# Side-chain replacements in a minibinder against a DUF4219 domain-containing protein

The target is a DUF4219 domain-containing protein from rosids.

Target sequence: MASDSNSLPPPPVFAGENYDLWAAKMRTYLRAQSLWEVVENGSNPAPLPDNPTMAQVRFHSDEVAKEGRALAIIQAAVHDDVFIKILNLDTAKEAWDKLKEEFQGSERTRRMKVLNLRREFEAIKMKEAETVKEFADRLSKVVTQIRLLGEELSDQRVVEKILVCLPERFESKKV

Starting binder: MSEKERDYARLISRASEQIRKLREEAEHLRENGKDSKELEDMAEFLEPVLKFAERQLEKLEAEQ

The two are predicted to dock like this:
């Protein structure tokens, strides 16, 4: 059995951008675990009869376990900000359908977010009253958001930006 | 030498120079009894930036 343990690569993490790409990769991952049917179609195994055979007990238990594994995989594959939307859902199908409903949106919305973040990145400078830590946190947040939306922003470009963002108080004045 | 190698060499030079200037100015402030913490914090913030650029250049040179 594949698990969330050390033996498998982590599933792709969804932070609210590029849903179609994430969903396609996630579907492939769930298929590789033999869990996609539970996610797509749901799992509602018939209740056990009063005197079940060992085979009936085993089959029921296996189906219940697939549901739990599928839900756990989906929950592990989303950022905390997204997880809140599925926190109270009890099945993998409910969680998946909720993510689809919330995030299967137009490319236009993603592109507008990217444009605003890139504008913020290009305009960012350390503020007069801002500490070094506050600046580093603010820059890191913008960089992370851009990358999570699937846009390319190299470490080299970030390093170059840091070097140009230093305010005048870190430079010698000419007299 | 590749274009990427030249780019990282420039970043190393710029980061090294900035760190050196910040530490010299911080020392000057300390000698005059003034608060140097912000300059020291900035130099420490830039150290990982310099180390990243140095590591990237080393990787590129090893690939030759």
């Amino acid at each position: 059995m594949a698990s969330d343990s050390n033996s498998l690569p982590p599933p792709p993490v969804f932070a609210g951008e590029n849903y179609d790409l994430w969903a396609a990769k996630m579907r492939t991952y769930l298929r590789a675990q033999s869990l996609w049917e539970v996610v797509e179609n749901g799992s509602n195994p018939a209740p056990l009869p009063d005197n079940p055979t060992m085979a009936q007990v085993r089959f029921h238990s296996d189906e219940v376990a697939k549901e739990g594994r599928a839900l756990a995989i989906i929950q592990a594959a989303v950022h905390d900000d997204v997880f809140i939307k599925i926190l109270n859902l009890d099945t993998a199908k409910e969680a998946w359908d909720k993510l689809k409903e919330e995030f299967q949106g137009s490319e236009r919305t993603r592109r507008m977010k990217v444009l605003n973040l890139r504008r913020e990145f290009e305009a960012i400078k350390m503020k007069e009253a801002e500490t070094v830590k506050e600046f580093a946190d603010r820059l890191s947040k913008v960089v992370t958001q851009i990358r999570l939306l699937g846009e390319e922003l190299s470490d080299q470009r970030v390093v170059e930006k840091i070097l140009v963002c230093l305010p005048e108080r870190f430079e010698s004045k000419k007299v | 030498m590749s274009e990427k190698e030249r780019d990282y060499a420039r970043l190393i030079s710029r980061a090294s120079e900035q760190i050196r200037k910040l530490r010299e100015e911080a020392e000057h402030l300390r000698e005059n009894g003034k608060d140097s913490k912000e300059l020291e914090d900035m130099a420490e913030f830039l150290e990982p930036v310099l180390k990243f650029a140095e590591r990237q250049l080393e990787k590129l040179e090893a690939e030759q």

All structures here are computer models, and every effect on binding is predicted from them rather than measured.

## Step 1: E38V

E38, on the binder's second helix, forms a salt bridge with target R169 and rests against F170. In this model, E38V appears to leave the binder worse at binding, so the starting design remains the template, the best design so far. The variant has no reliable pose. The lost charge may contribute, but so may valine's beta-branched shape, which suits a helix poorly.

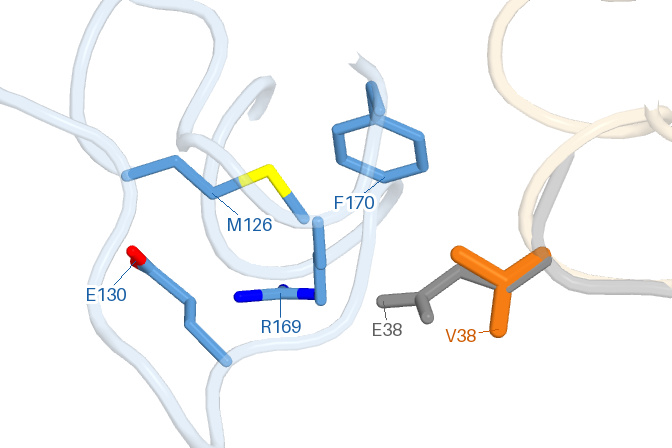
E38V laid onto the template's pose near target M126, E130, R169 and F170, with the old side chain gray, the new one orange and target residues blue. Only one of the repeated predictions is pictured each time, with dashes for its possible hydrogen bonds; some don't hold up in repeat predictions, and the text doesn't count them.

## Step 2: E25L/F52N

Binder E25, on helix 1, makes no steady target contact, while F52, on helix 2, lies against target D155 and V159. With both replacements in place, the target is predicted to be engaged less well than by the template. No dependable pose emerges. Trading a contacting ring for a small polar amide is the likelier cause, though the pair cannot be separated.

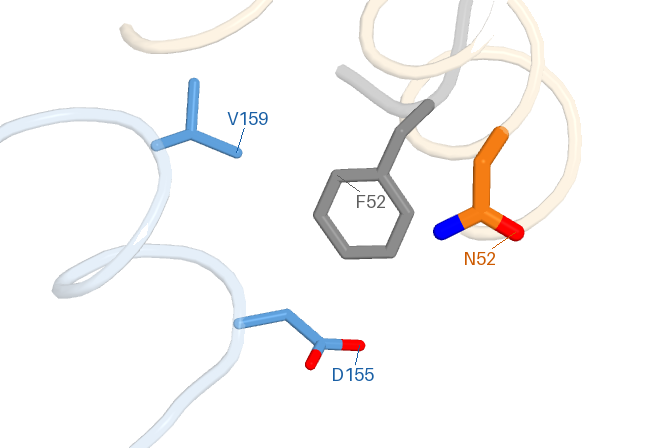
F52N beside target D155 and V159.

## Step 3: R14F

R14, on the binder's first helix, leans on target L163. The R14F variant is predicted to associate less readily than the template. Its placement is uncertain, but a rigid ring may be a poor substitute for arginine, whose flexible stem can cover a leucine while its charged tip stays in water.

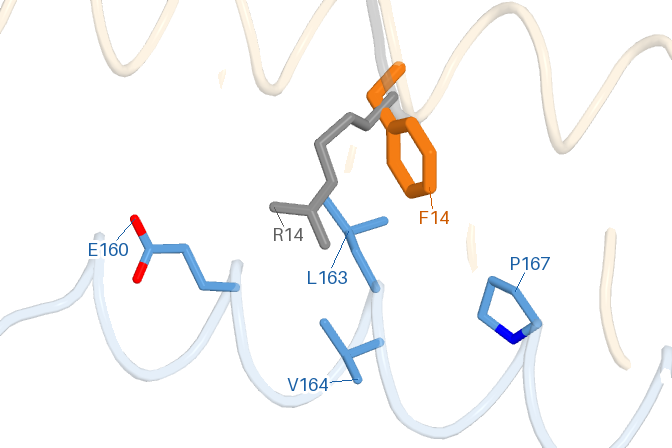
R14F with target E160, L163, V164 and P167.

## Step 4: L11A

Binder L11 sits on helix 1 among target V159, E160 and L163. Our model suggests that L11A hinders recognition of the target. There is no trustworthy pose to inspect, but alanine is probably too short to cover this largely hydrophobic patch.

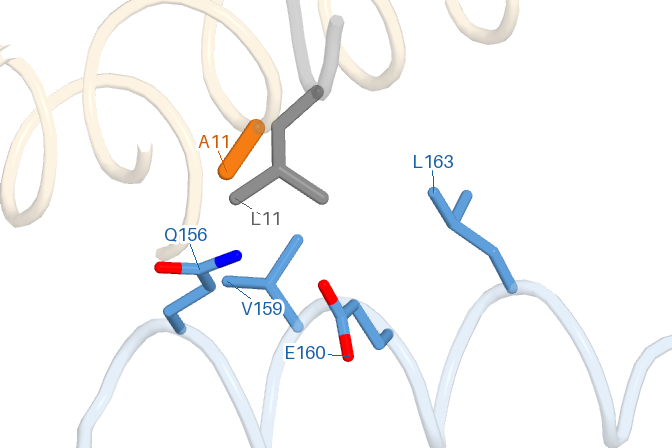
L11A facing target Q156, V159, E160 and L163.

## Step 5: L46E

L46, on binder helix 2, only grazes target I162, L163 and L166. Under L46E, predicted affinity goes down. The variant cannot be placed with confidence. All three neighbours are hydrophobic, so a carboxylate here would probably lose water without finding a polar partner.

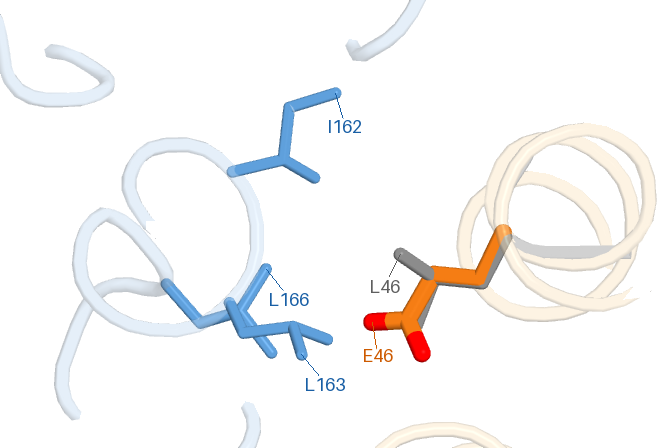
L46E laid onto the template's pose near target I162, L163 and L166.

## Step 6: D7N

Binder D7, early in helix 1, makes marginal contact with target Q156. Once D7N is made, the binder is expected to grip more tightly than the template, and the replacement is carried forward. N7 settles against Q156, binder Y8 gains a hydrogen bond to the Q156 backbone, and binder A15 meets target L163. A neutral amide may be easier to bury than aspartate, letting the helix seat more closely.

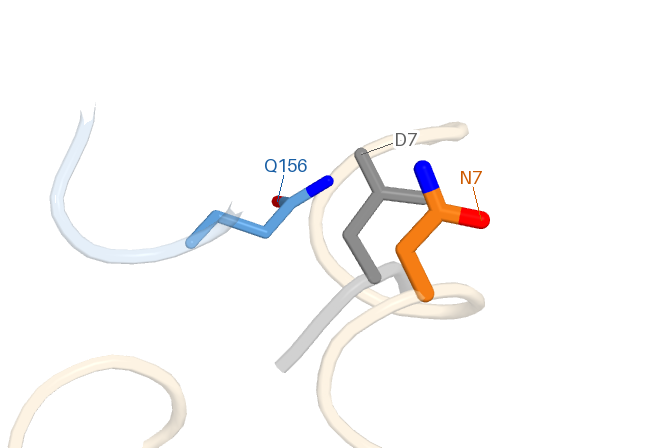
D7N next to target Q156.

## Step 7: Y8F/L22E

On binder helix 1, Y8 touches target Q156 and hydrogen-bonds to its backbone, while L22 rests on target F170. In this model, Y8F/L22E appears to leave the binder worse at binding than the template. F8 keeps the contact but loses the hydrogen bond, and E22 hardly reaches F170, although binder Q18 picks up target L166. Either the missing hydroxyl or the charge beside an aromatic ring could be responsible.

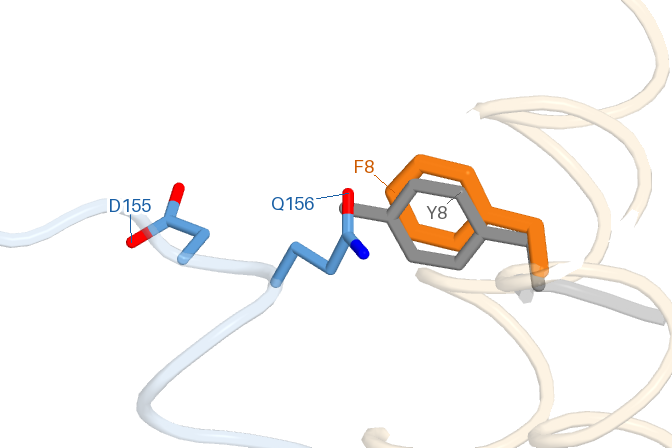
Y8F with target D155 and Q156.

## Step 8: F52R

This step changes only binder F52, the ring against target D155 and V159. With F52R in place, the modelled engagement is poorer than the template's. No convincing pose results. Arginine could in principle pair with D155, but this result and step 2 both suggest that hydrophobic cover for V159 matters more.

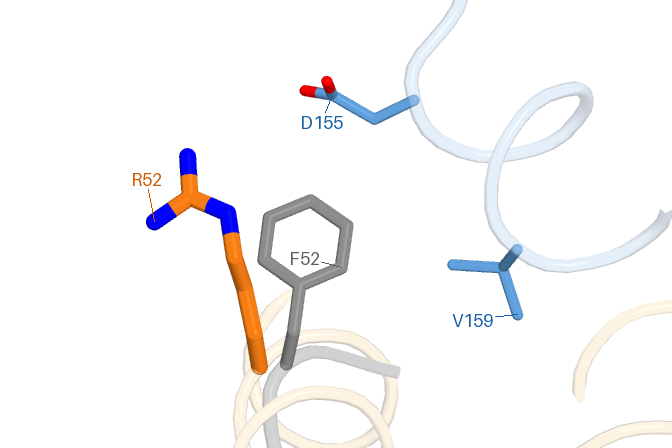
F52R laid onto the template's pose beside target D155 and V159.

## Step 9: N7D/D41E

Binder N7 lies against target Q156, and D41, on helix 2, against target V132. The N7D/D41E variant is predicted to associate less readily than the template. Both contacts fade to a light touch. Undoing step 6 plausibly explains the loss, though a share for D41E cannot be excluded.

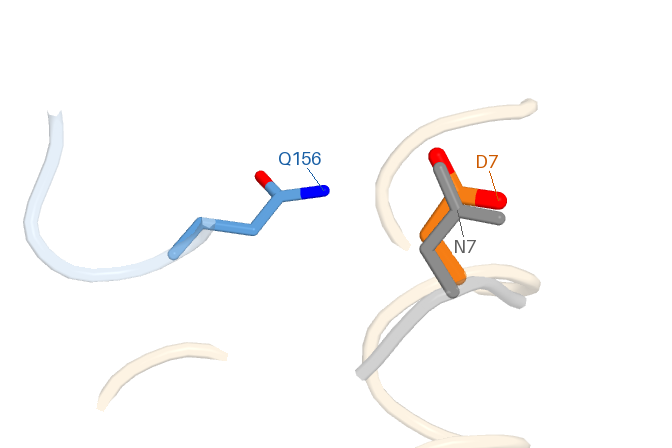
N7D next to target Q156.

## Step 10: M42A

M42, on binder helix 2, spans target V132, L166 and F170. Our model suggests that M42A enhances recognition, and this variant becomes the template. A42 retains only F170 of the three. Elsewhere, binder Q18 gains target P167, while binder E38 and D41 lose their packing against target R169 and V132, respectively. The contacts do not readily explain the gain; perhaps methionine crowds the interface and alanine lets it settle.

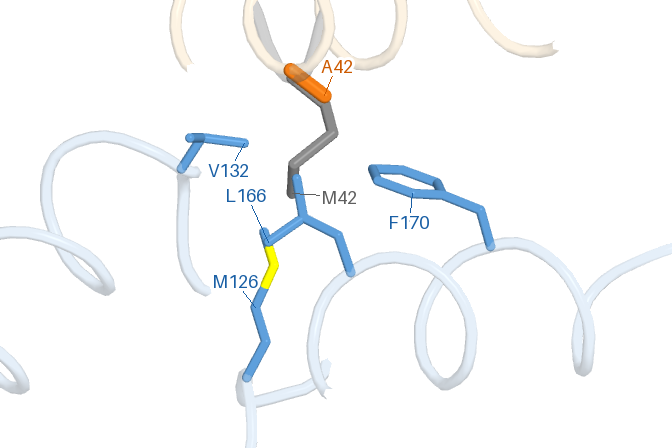
M42A among target M126, V132, L166 and F170.

## Step 11: N7Y

Tyrosine now replaces binder N7, the neighbour of target Q156. Under N7Y, predicted affinity falls far below the template's. No reliable pose is found, but the bulky ring may simply not fit where helix 1 approaches the target.

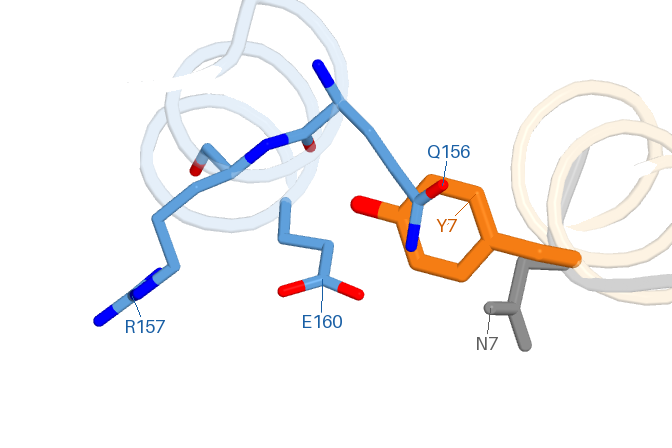
N7Y laid onto the template's pose near target Q156, R157 and E160.

## Step 12: Y8W/Q18N

In the current template, binder Y8 touches target Q156, while Q18 hydrogen-bonds to the backbone of target L163 and lies against L163 and P167. Once Y8W/Q18N is made, the binder is expected to hold the target more tightly, and both replacements join the template.

W8 spreads across target D155, Q156 and V159, and N18 keeps the hydrogen bond without the packing. Target Q156 also gains a backbone hydrogen bond from binder K4 and contact with L11, while losing its packing with N7. The broader indole is an attractive explanation, but Q18N may contribute too.

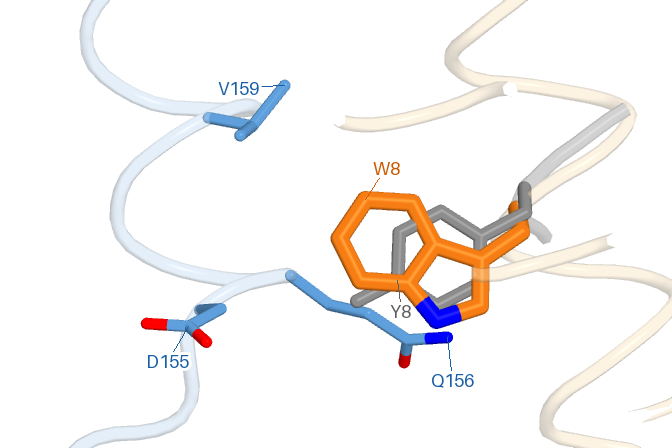
Y8W with target D155, Q156 and V159.

## Step 13: L29Y/L39F

Binder L29, late in helix 1, brushes target V175, and L39, on helix 2, sits against target F170. In this model, L29Y/L39F appears to leave binding no better or worse, so the template stays. Y29 finds no steady contact and F39 still meets F170, apparently doing the same job as leucine.

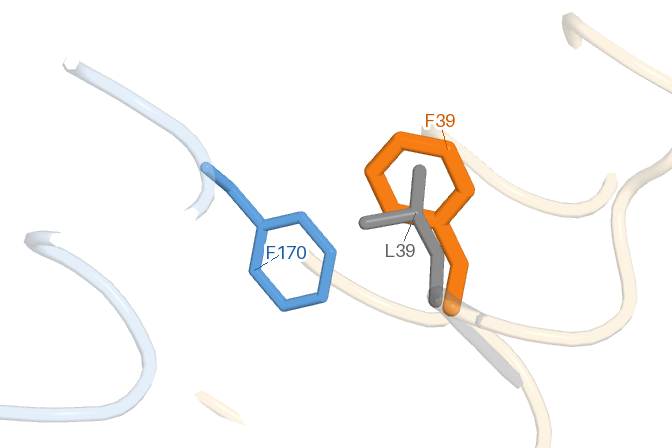
L39F beside target F170.

## Step 14: K21M/L39F

Binder K21, on helix 1, has no consistent target partner, while L39 contacts target F170. With K21M/L39F in place, the target is predicted to be engaged about as well as by the template, and neither is kept. M21 just reaches target K174, and F39 touches K173 as well as F170. These additions may be too peripheral to matter.

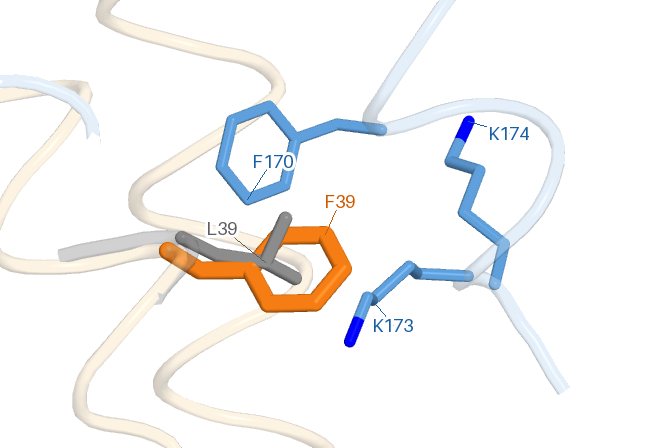
L39F with target F170, K173 and K174.

## Step 15: E38A/D41E

Binder E38 pairs with target R169 and rests on F170, while D41 now only skims target V132. The E38A/D41E variant is predicted to associate about as readily as the template, which is retained. A38 keeps F170 without the salt bridge, and E41 remains marginal. The bridge therefore looks dispensable in this background, hinting that valine itself is part of the problem in step 1.

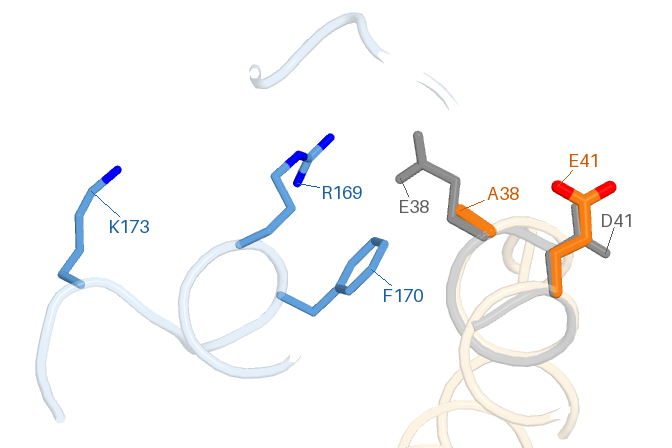
E38A/D41E with target R169, F170 and K173.

## Step 16: L29Y

Binder L29, in faint contact with target V175, is now replaced alone. Our model suggests that L29Y has little effect on recognition, and the template is unchanged. Y29 again lacks a steady partner, although binder N18 gains target P167. Position 29 probably lies outside the useful interface.

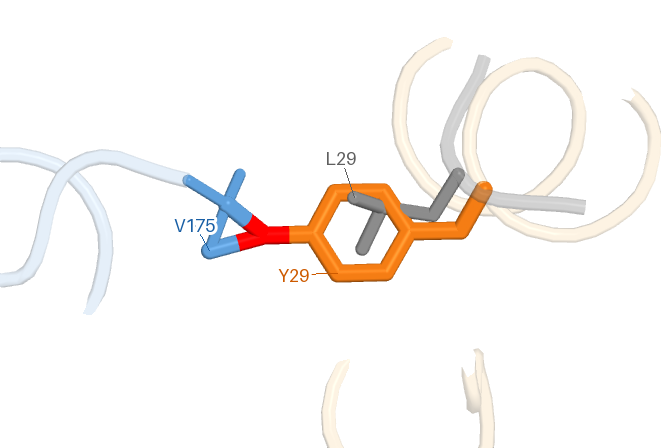
L29Y near target V175.

## Step 17: K4E

K4, near the start of binder helix 1, makes a backbone hydrogen bond to target Q156. Under K4E, predicted affinity holds steady, and the template keeps lysine. E4 makes the same bond, although binder F45 loses contact with target L166. A bond through the main chain would explain why reversing the charge matters so little.

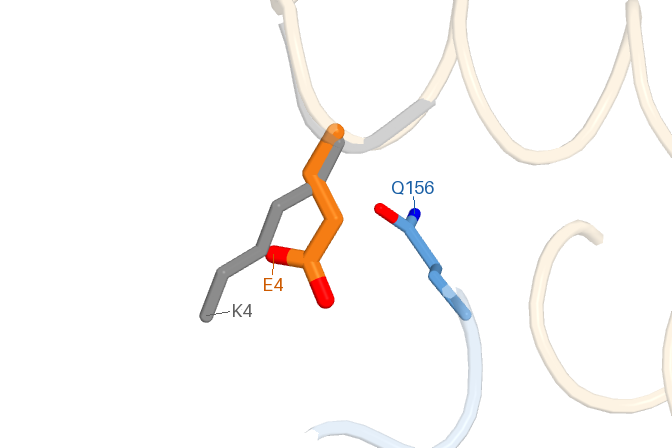
K4E next to target Q156.

## Step 18: L39F

Binder L39, against target F170, is replaced on its own. Once L39F is made, the binder is expected to grip about as tightly as the template, so leucine stays. F39 touches target F170 and K173. Together with steps 13 and 14, this suggests that either hydrophobic side chain is enough.

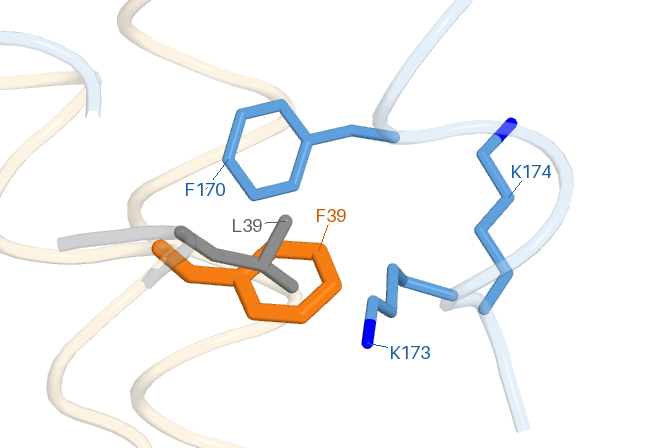
L39F beside target F170, K173 and K174.

## Step 19: W8F

Binder W8 covers target D155, Q156 and V159. In this model, W8F appears to leave the binder worse at binding than the template. F8 meets target Q156 and E160 instead, binder K4 loses its hydrogen bond, and L11 loses target Q156 and V159. New contacts from binder N18 and L46 to target P167, and from V49 to target I162, evidently do not compensate. The larger indole probably helps hold this end of helix 1 in position.

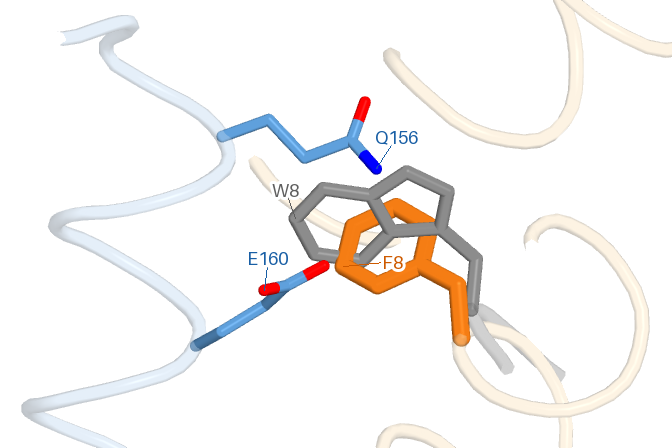
W8F near target Q156 and E160, with the old binder laid onto the new pose.

## The final design and what the target favors

The best design is the one from step 12, carrying D7N/Y8W/Q18N/M42A. It is predicted to bind far better than the starting design, and its interface is modelled with confidence.

Final binder: MSEKERNWARLISRASENIRKLREEAEHLRENGKDSKELEDAAEFLEPVLKFAERQLEKLEAEQ

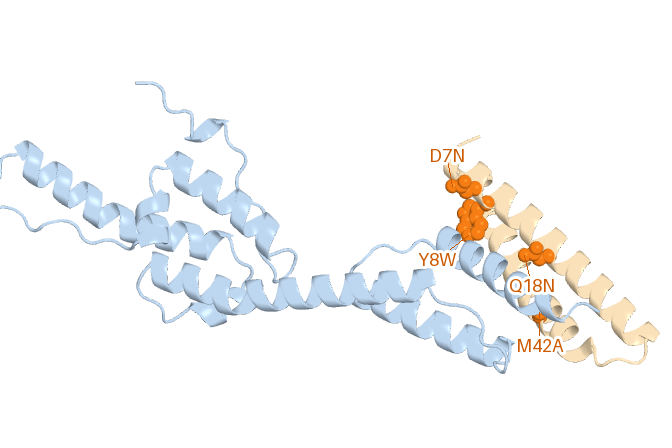
The whole final complex, with the target pale blue, the binder pale orange and the side chains of D7N/Y8W/Q18N/M42A as orange spheres.

On binder helix 1, the predictions favor a close fit around target Q156, V159 and L163. Position 7 does best with a compact neutral amide, which hydrogen-bonds to Q156 in the final model; aspartate is worse and tyrosine far worse. Position 8 favors tryptophan over phenylalanine, position 11 leucine over alanine, and position 14 arginine over phenylalanine. Binder A15 and N18 complete this face, one touching target L163 and the other hydrogen-bonding to its backbone.

On helix 2, the predictions favor hydrophobic side chains of suitable size. Small alanine beats methionine at 42, beside target L166 and F170, while leucine and phenylalanine serve equally at 39. Leucine is preferred to glutamate at 46, and phenylalanine to arginine at 52. Binder F45 lies against target V132, A136 and L166, and binder V49 against target V159, though neither is varied here.

The models thus argue against charge at 46 or 52, bulk at 7 or 42, shrinking 8 or 11, and valine at 38. The replacements tried at 4, 21 and 29 offer little predicted benefit, and the salt bridge to target R169 appears optional in the final design.